Mutational analysis of a minibinder against a DUF7674 domain protein

Target, a DUF7674 domain-containing protein from Burkholderiales: MSGKYPDEKALVARVRTRFPIEAIRTDDWLIERGWELVDECPHIWVEAFADRTTEAARDQDWGLVKSHTEFLATEYRDGTDAVRKMVDVSYAENLMWDLDADAKASAWQYVAKEVQALYEQTWNS

Starting minibinder, 85 residues: MSLAEKVLRHVRESAEEFEYLSDDEKMEVAAELILDLKDLKREVTDPEDKQAVFRLRRAFFDARPEDILKVLRIAAEVLERIASQ

Folding the sequences together gives this model.
């Protein structure tokens, strides 16, 4: 496990730095669910962070939806293959998966274009 | 061997040894299977099967250690159907 997923772990560190409040909420949820060794599993952390963006959408906090998805869109554009896969499969695919159609439609306009495209590619291919 | 057959084997082996796993090992199995299921979803073409694979992945993600065996058993049933196609 040591030395695995270096680019993915670096992505997690950058997200933690940019969004410290939501990162604490992500950590709290993971610990409560039994994910105590999540530092070894960055894909799990990013999936849980996507759920924090989904909560923001549910709460109609459009600013957080926009800032989270724009940050991950930038990471996707500039990222290595490993980072791009994380944004695609761990973040975008999980984003708003359990929101009803009306809530998703309301939030969609605030989701960064690259994340929208990844979501649509995942679910329409 | 198809990817669905490989993931099914992993699920079955994990279920057989489950009682000998610590809570941390159970969560590690879940993390590994989540990655396997992400890869499988990309290869499955039937939309209903894609949705089923995604739901299995979420079931592992949302599970506490004590629920993982139940999810393994459900996963085996779903993957058997997908692998037989």
């Amino acid at each position: 496990m040591s030395g695995k997923y270096p680019d993915e772990k670096a992505l997690v560190a950058r997200v933690r730095t940019r969004f410290p409040i939501e990162a604490i909420r992500t950590d709290d949820w993971l610990i409560e669910r039994g994910w105590e060794l999540v530092d070894e599993c960055p894909h799990i952390w990013v999936e849980a962070f996507a759920d924090r963006t989904t909560e923001a959408a549910r709460d109609q906090d459009w600013g957080l939806v926009k800032s989270h998805t724009e940050f991950l869109a930038t990471e996707y554009r500039d990222g290595t293959d490993a980072v791009r896969k994380m944004v695609d499969v761990s973040y975008a695919e999980n984003l708003m998966w359990d929101l009803d159609a009306d809530a998703k439609a309301s939030a969609w306009q605030y989701v960064a274009k690259e994340v929208q495209a990844l979501y649509e590619q995942t679910w329409n291919s | 061997m198809s990817l669905a057959e490989k993931v099914l084997r992993h699920v079955r082996e994990s279920a057989e040894e489950f009682e000998y796993l610590s809570d941390d090992e159970k969560m590690e199995v879940a993390a590994e299977l989540i990655l396997d299921l992400k890869d499988l979803k990309r290869e499955v073409t039937d939309p209903e099967d894609k949705q089923a694979v995604f739901r299995l992945r979420r079931a592992f993600f949302d599970a506490r250690p004590e629920d993982i065996l139940k999810v393994l058993r459900i996963a085996a049933e779903v993957l058997e159907r997908i692998a037989s196609q």

The binder's second and third helices lay across a site of mixed chemistry. On the target, Trp29, Trp35 and Ile44 formed one hydrophobic patch and Trp97 and Trp123 another, while Glu47, Asp51 and Glu93 supplied negative charge. All structures and effects on binding described here came from a prediction model, not from experiment. Each variant was made from, and compared with, the best binder so far, termed the parent sequence, and only improvements were carried forward.

The M27K variant was predicted to bind more strongly. In the second helix, Met27 had rested against target Gly34 and Trp35. Lysine kept that packing and added a hydrogen bond to the backbone of target Arg33, suggesting that a long side chain with a polar tip suited this spot. The variant became the parent sequence.

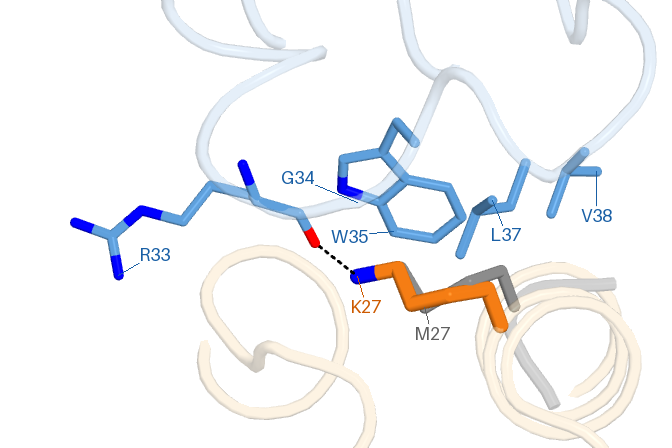
M27K, with the old side chain in gray, the new one in orange, and target Arg33, Gly34, Trp35, Leu37 and Val38 in blue. In every panel, a dashed line is a polar contact in that particular model; the text counts only contacts that most of the models share.

For R42S, the computed effect on binding was unfavorable. Binder Arg42 had sat near the like charge of target Lys85, whereas serine made no lasting contact. Relieving that repulsion might have been expected to help, so the local contacts did not explain the result.

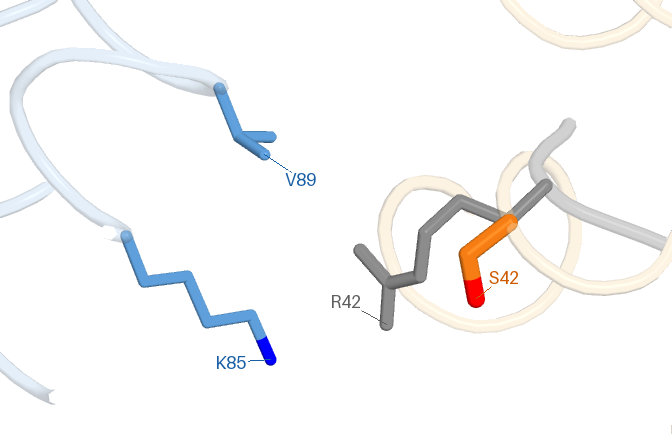
R42S beside target Lys85 and Val89.

In terms of predicted binding, K50I+F54A+R57N was essentially unchanged. In the third helix, Ala54 kept only target Trp123 of the phenylalanine's partners, and Asn57 gave up the arginine's salt bridges to target Glu47 and Glu93. Binder Ile50 gained packing against Trp123. Gains and losses may have cancelled, and the parent sequence was retained.

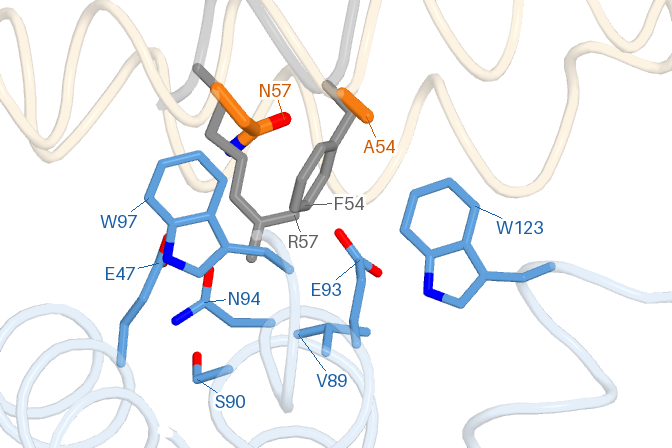
F54A+R57N with target Glu47, Glu93, Asn94, Trp97 and Trp123.

The D62E variant was predicted to bind about as strongly as the parent sequence. Binder residue 62 kept its backbone hydrogen bond to target Arg33, and the longer glutamate reached target Trp29 without evident benefit.

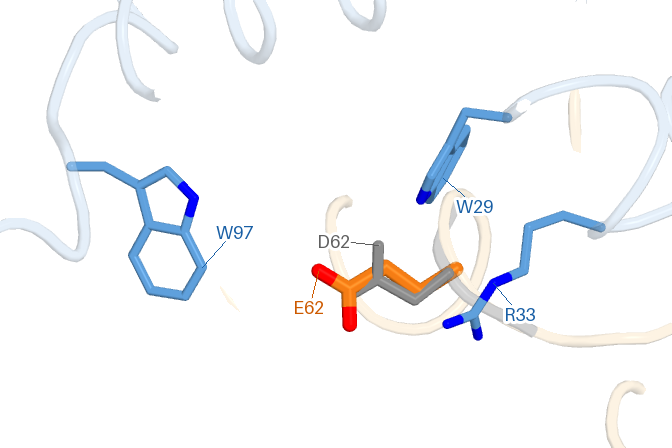
D62E near target Trp29, Arg33 and Trp97.

For K38H+R57A+F61R, the modelled effect was highly unfavorable. Binder His38 exchanged a hydrogen bond with target Ser90 for one with Glu47, and binder Ala57 lost the arginine's salt bridges. Binder Phe61 had nestled among target Trp29, Ile44, Glu47 and Ala48; arginine there paired with Glu47 and Asp51 but left Trp29 and Ala48. A charge in this largely hydrophobic pocket was plausibly costly, although its effect was not isolated.

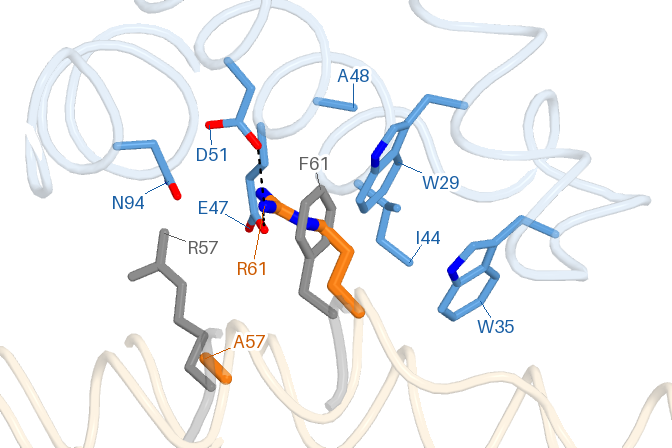
F61R+R57A with target Trp29, Ile44, Glu47, Ala48 and Asp51.

Binding-wise, E19P was predicted to be about unchanged. The position lay in the binder's first helix, where neither glutamate nor proline made a persistent contact with the target.

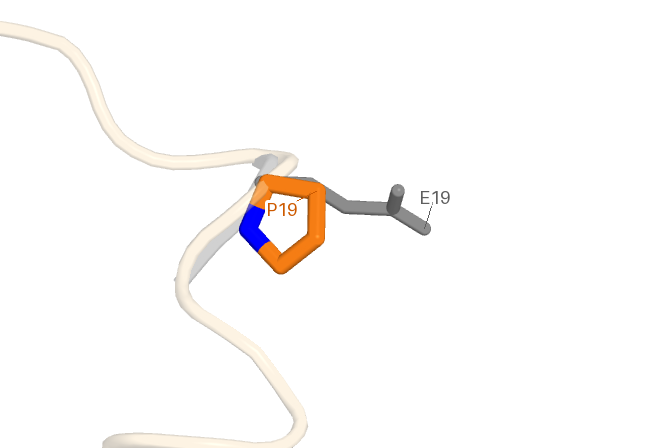
E19P, with no target residue near enough to be drawn.

The L35M+R42Q+F60Y variant was predicted to bind far less strongly. Binder Met35 lost the leucine's packing against target His43, and binder Gln42 made no stable contact. Binder residue 60 only grazed target Trp35 with either ring. The loss at His43 was a possible cause, but the mutations could not be separated.

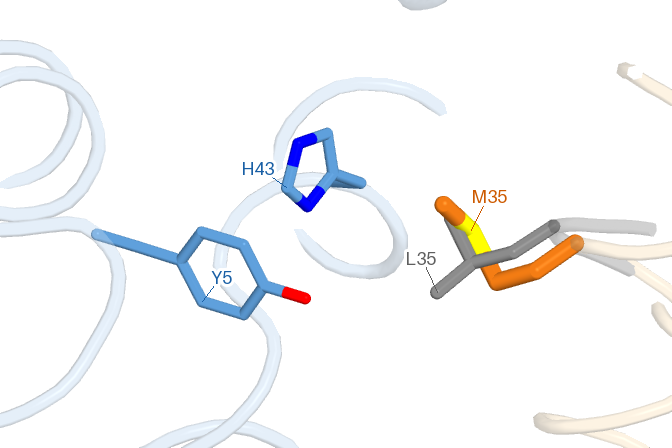
L35M near target Tyr5 and His43.

The computed effect of R57M was unfavorable. Binder Arg57 had formed salt bridges with target Glu47 and Glu93 and a hydrogen bond to the Val89 backbone, whereas methionine merely brushed Glu93. Binder Ile34 also lost its packing against target Trp35 and Ile44, so the cost need not have come from the missing charge.

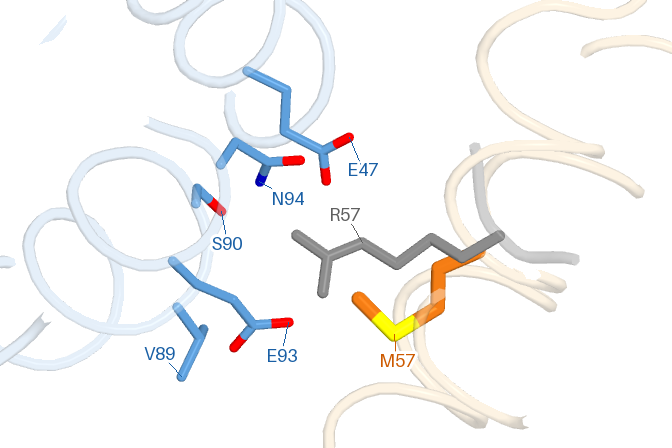
R57M among target Glu47, Val89, Ser90, Glu93 and Asn94.

As to predicted binding, D24R was effectively unchanged. Near the start of the binder's second helix, both aspartate and arginine lay against target Leu37, a contact apparently indifferent to the sign of the charge.

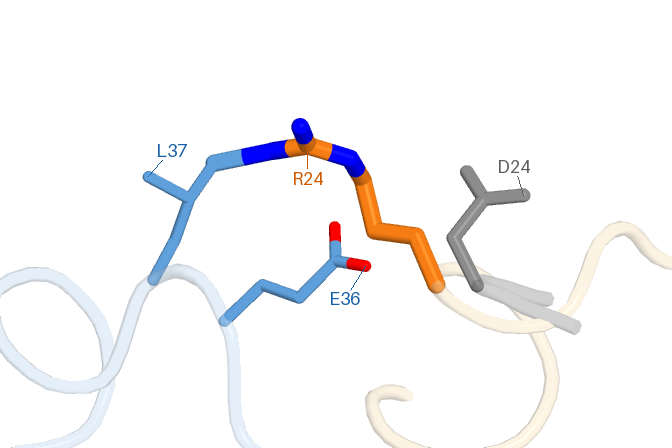
D24R beside target Glu36 and Leu37.

The I34L variant was expected to bind less strongly. Leucine still touched target Trp35 and Ile44, but binder Leu35 came away from target His43, and binder Lys38 and Arg57 lost hydrogen bonds to target Ser90 and Val89, respectively. Moving the branch point of the side chain may have altered how the helices were seated.

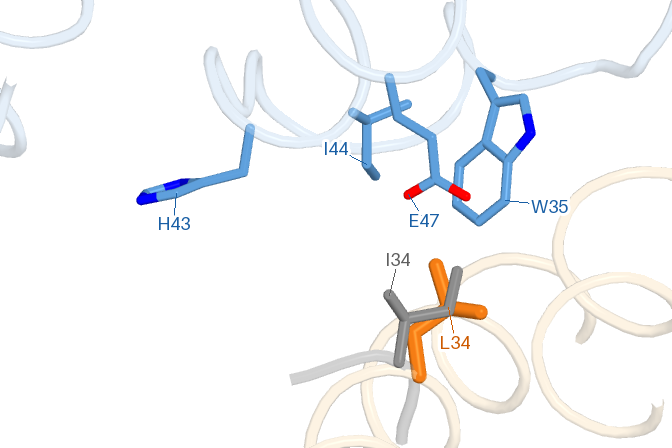
I34L with target Trp35, His43, Ile44 and Glu47.

For F54A alone, the predicted effect was unfavorable. The binder's phenyl ring had spanned target Glu93, Asn94, Trp97 and Trp123, whereas alanine reached only the tryptophans. Poorer coverage of this patch was the likely cost, which the accompanying mutations in K50I+F54A+R57N had apparently offset.

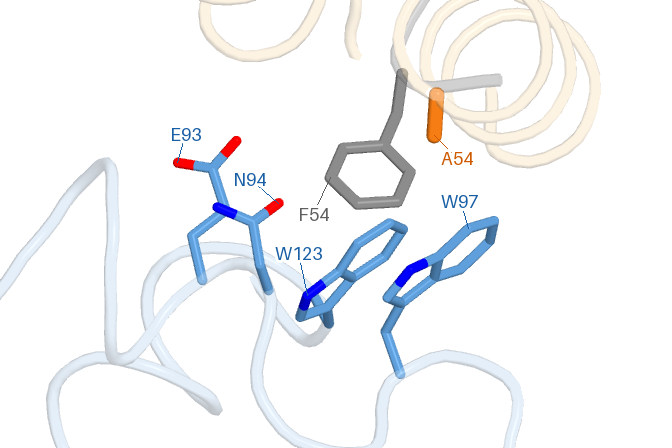
F54A facing target Glu93, Asn94, Trp97 and Trp123.

In modelled binding, R57V+F61R+D62R was severely impaired. Binder Val57 held no contact, and binder Arg62 touched target Trp29 but lost the backbone hydrogen bond to Arg33. Binder Arg61 formed salt bridges with target Glu47 and Asp51 while leaving Ala48. Both variants containing F61R thus fared badly, suggesting, without proving, that ion pairs were a poor substitute for the ring.

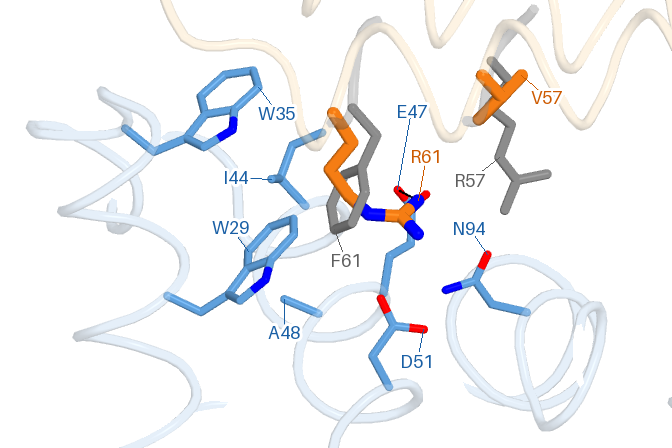
F61R+R57V with target Trp29, Ile44, Glu47, Ala48, Asp51 and Asn94.

The L35F variant was predicted to bind much less strongly. Binder Leu35 had fitted against target His43, but phenylalanine found no consistent partner. Methionine had lost the same contact, so the position appeared to require the shape of leucine as well as its hydrophobicity.

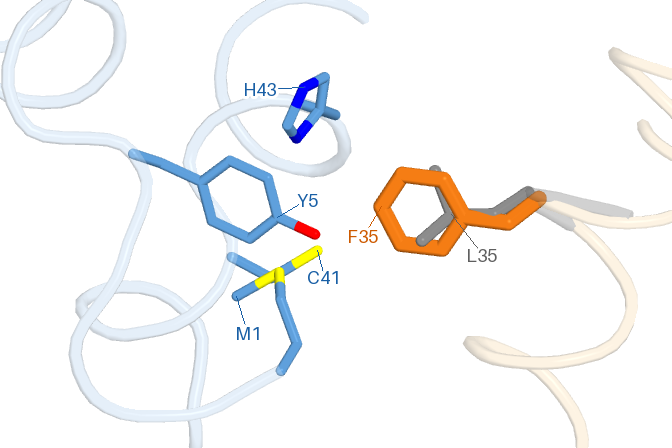
L35F near target Met1, Tyr5, Cys41 and His43.

The modelled effect of F54I was unfavorable for binding. Isoleucine retained target Trp123 but lost Glu93, Asn94 and Trp97. As with alanine, an aliphatic side chain seemed unable to cover the surface reached by a flat aromatic ring.

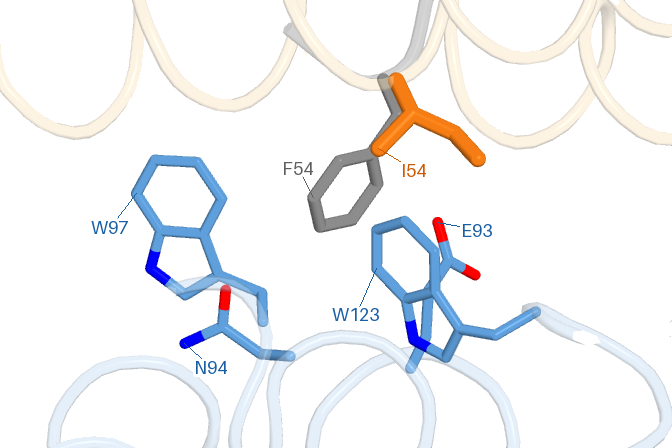
F54I facing target Glu93, Asn94, Trp97 and Trp123.

Binding-wise, R42F was predicted to be impaired. Phenylalanine removed the positive charge near target Lys85 and settled against target Val89. Since both a small polar residue and a large hydrophobic one had done worse, arginine probably contributed something not apparent in its direct contacts, perhaps attraction to the generally acidic site.

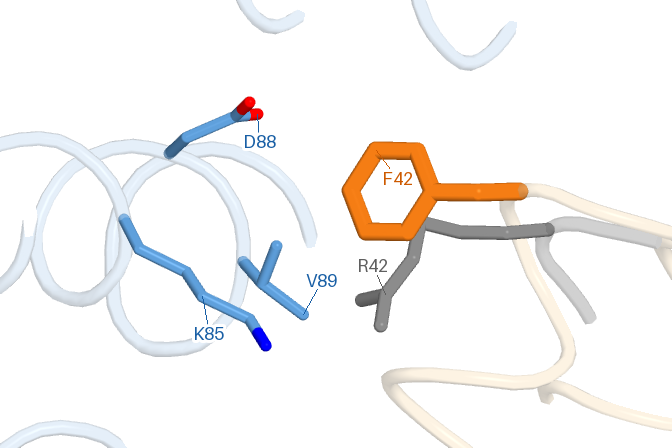
R42F beside target Lys85, Asp88 and Val89.

The R58Y variant was computed to bind far less strongly. Binder Arg58 had formed salt bridges with target Glu47 and Asp51, hydrogen-bonded to Asn94 and lain against Trp97. Tyrosine offered only the Trp97 packing and a hydrogen bond to Asp51. The neutral ring presumably could not replace a charged group that engaged both carboxylates.

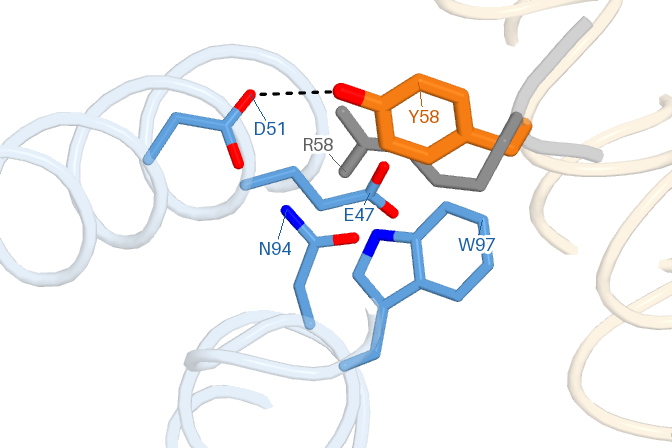
R58Y among target Glu47, Asp51, Asn94 and Trp97.

For D23V+Q51F+F61I, the predicted effect was strongly unfavorable. Binder Val23 lost a marginal contact with target Leu37, while binder Phe51 gained packing against target Trp97 and Trp123. Binder Ile61 stayed on target Trp29 but no longer reached Ile44, Glu47 or Ala48. An underfilled pocket was a reasonable explanation, though F61I was not examined alone.

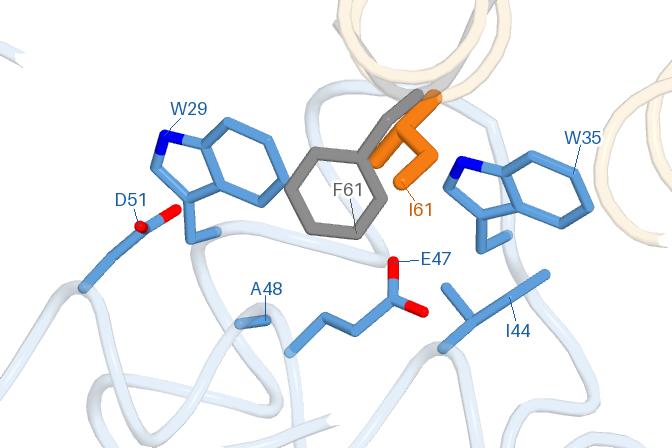
F61I with target Trp29, Trp35, Ile44, Glu47 and Ala48.

In predicted binding, D24R+R57D+D62E was greatly improved, and it became the parent sequence. Binder Arg24 remained against target Leu37, and binder Glu62 added contact with target Trp29. Binder Asp57 replaced the arginine's salt bridges with a negative charge close to target Glu47 and Glu93, ordinarily a liability. Elsewhere, binder Ala31 regained contact with target His43 and Ile44, and binder Lys38 shifted its hydrogen bond from target Ser90 to the Val89 backbone.

D24R and D62E had each been neutral, which pointed to R57D or to cooperation among the mutations. R57D was never made alone, however, and the contacts did not account for so large a gain.

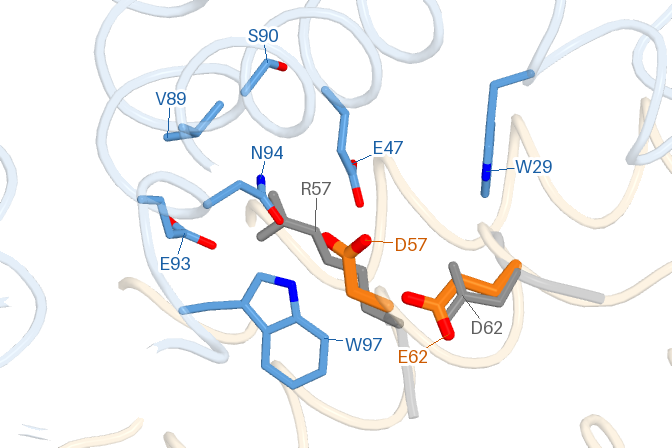
R57D+D62E with target Trp29, Glu47, Val89, Ser90 and Glu93.

The D57N+R58N+F61W variant was predicted to bind far less strongly than this new parent sequence. Binder Asn57 hydrogen-bonded to target Glu47, and binder Trp61 kept the phenylalanine's contacts while extending to target Asp51. Binder Asn58 still touched target Trp97 but lost the salt bridges to Glu47 and Asp51 and the hydrogen bond to Asn94. That loss echoed R58Y, although the other mutations may have shared the cost.

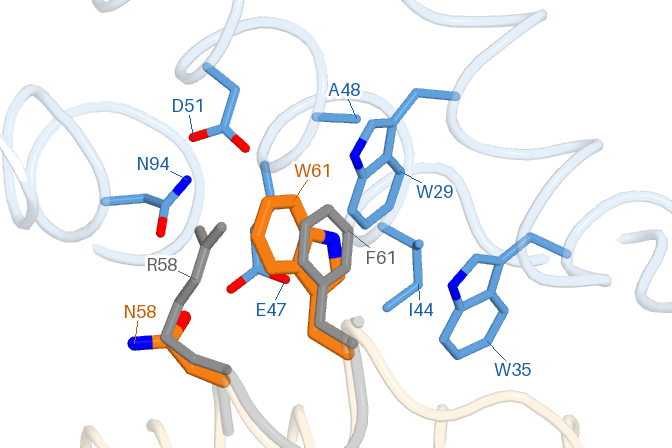
F61W+R58N with target Trp29, Ile44, Glu47, Asp51 and Asn94.

The best design overall was therefore D24R+M27K+R57D+D62E. It was predicted to bind far better than the starting minibinder, and its interface was modelled with confidence.

Final sequence: MSLAEKVLRHVRESAEEFEYLSDREKKEVAAELILDLKDLKREVTDPEDKQAVFRLDRAFFEARPEDILKVLRIAAEVLERIASQ

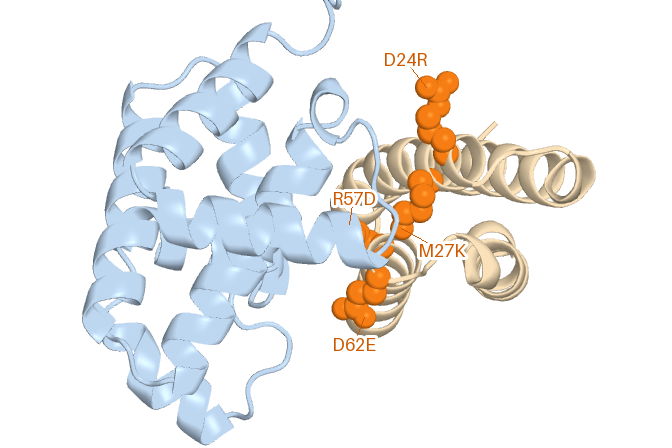
The final complex, with the target in pale blue, the binder in pale orange and the side chains of D24R+M27K+R57D+D62E as orange spheres.

Taken together, the predictions favored a binder whose third helix combined aromatic packing with a well-placed positive charge. Binder Arg58 engaged target Glu47 and Asp51, and binder Phe54 covered the patch around target Trp97 and Trp123. Binder Phe61 filled the pocket lined by target Trp29, Ile44 and Ala48; every variant that replaced it did far worse, though each carried other mutations. In the second helix, the predictions favored exact aliphatic shapes, with binder Ile34 against target Trp35 and Ile44 and binder Leu35 against target His43. They also preferred lysine at binder position 27, reaching the backbone of target Arg33, and arginine at position 42, which paired with target Asp88 in the final model. Aspartate at binder position 57 was favored in the company of Arg24 and Glu62.

The changes to avoid, according to the same predictions, were removing the binder's charge at 58 or 42, shrinking the ring at 54 without compensation, replacing Phe61, and treating hydrophobic residues at 34 and 35 as interchangeable. Charge complementarity alone was an unreliable guide, since the acidic site appeared to need a positive side chain at binder position 58 yet accepted a negative one immediately beside it.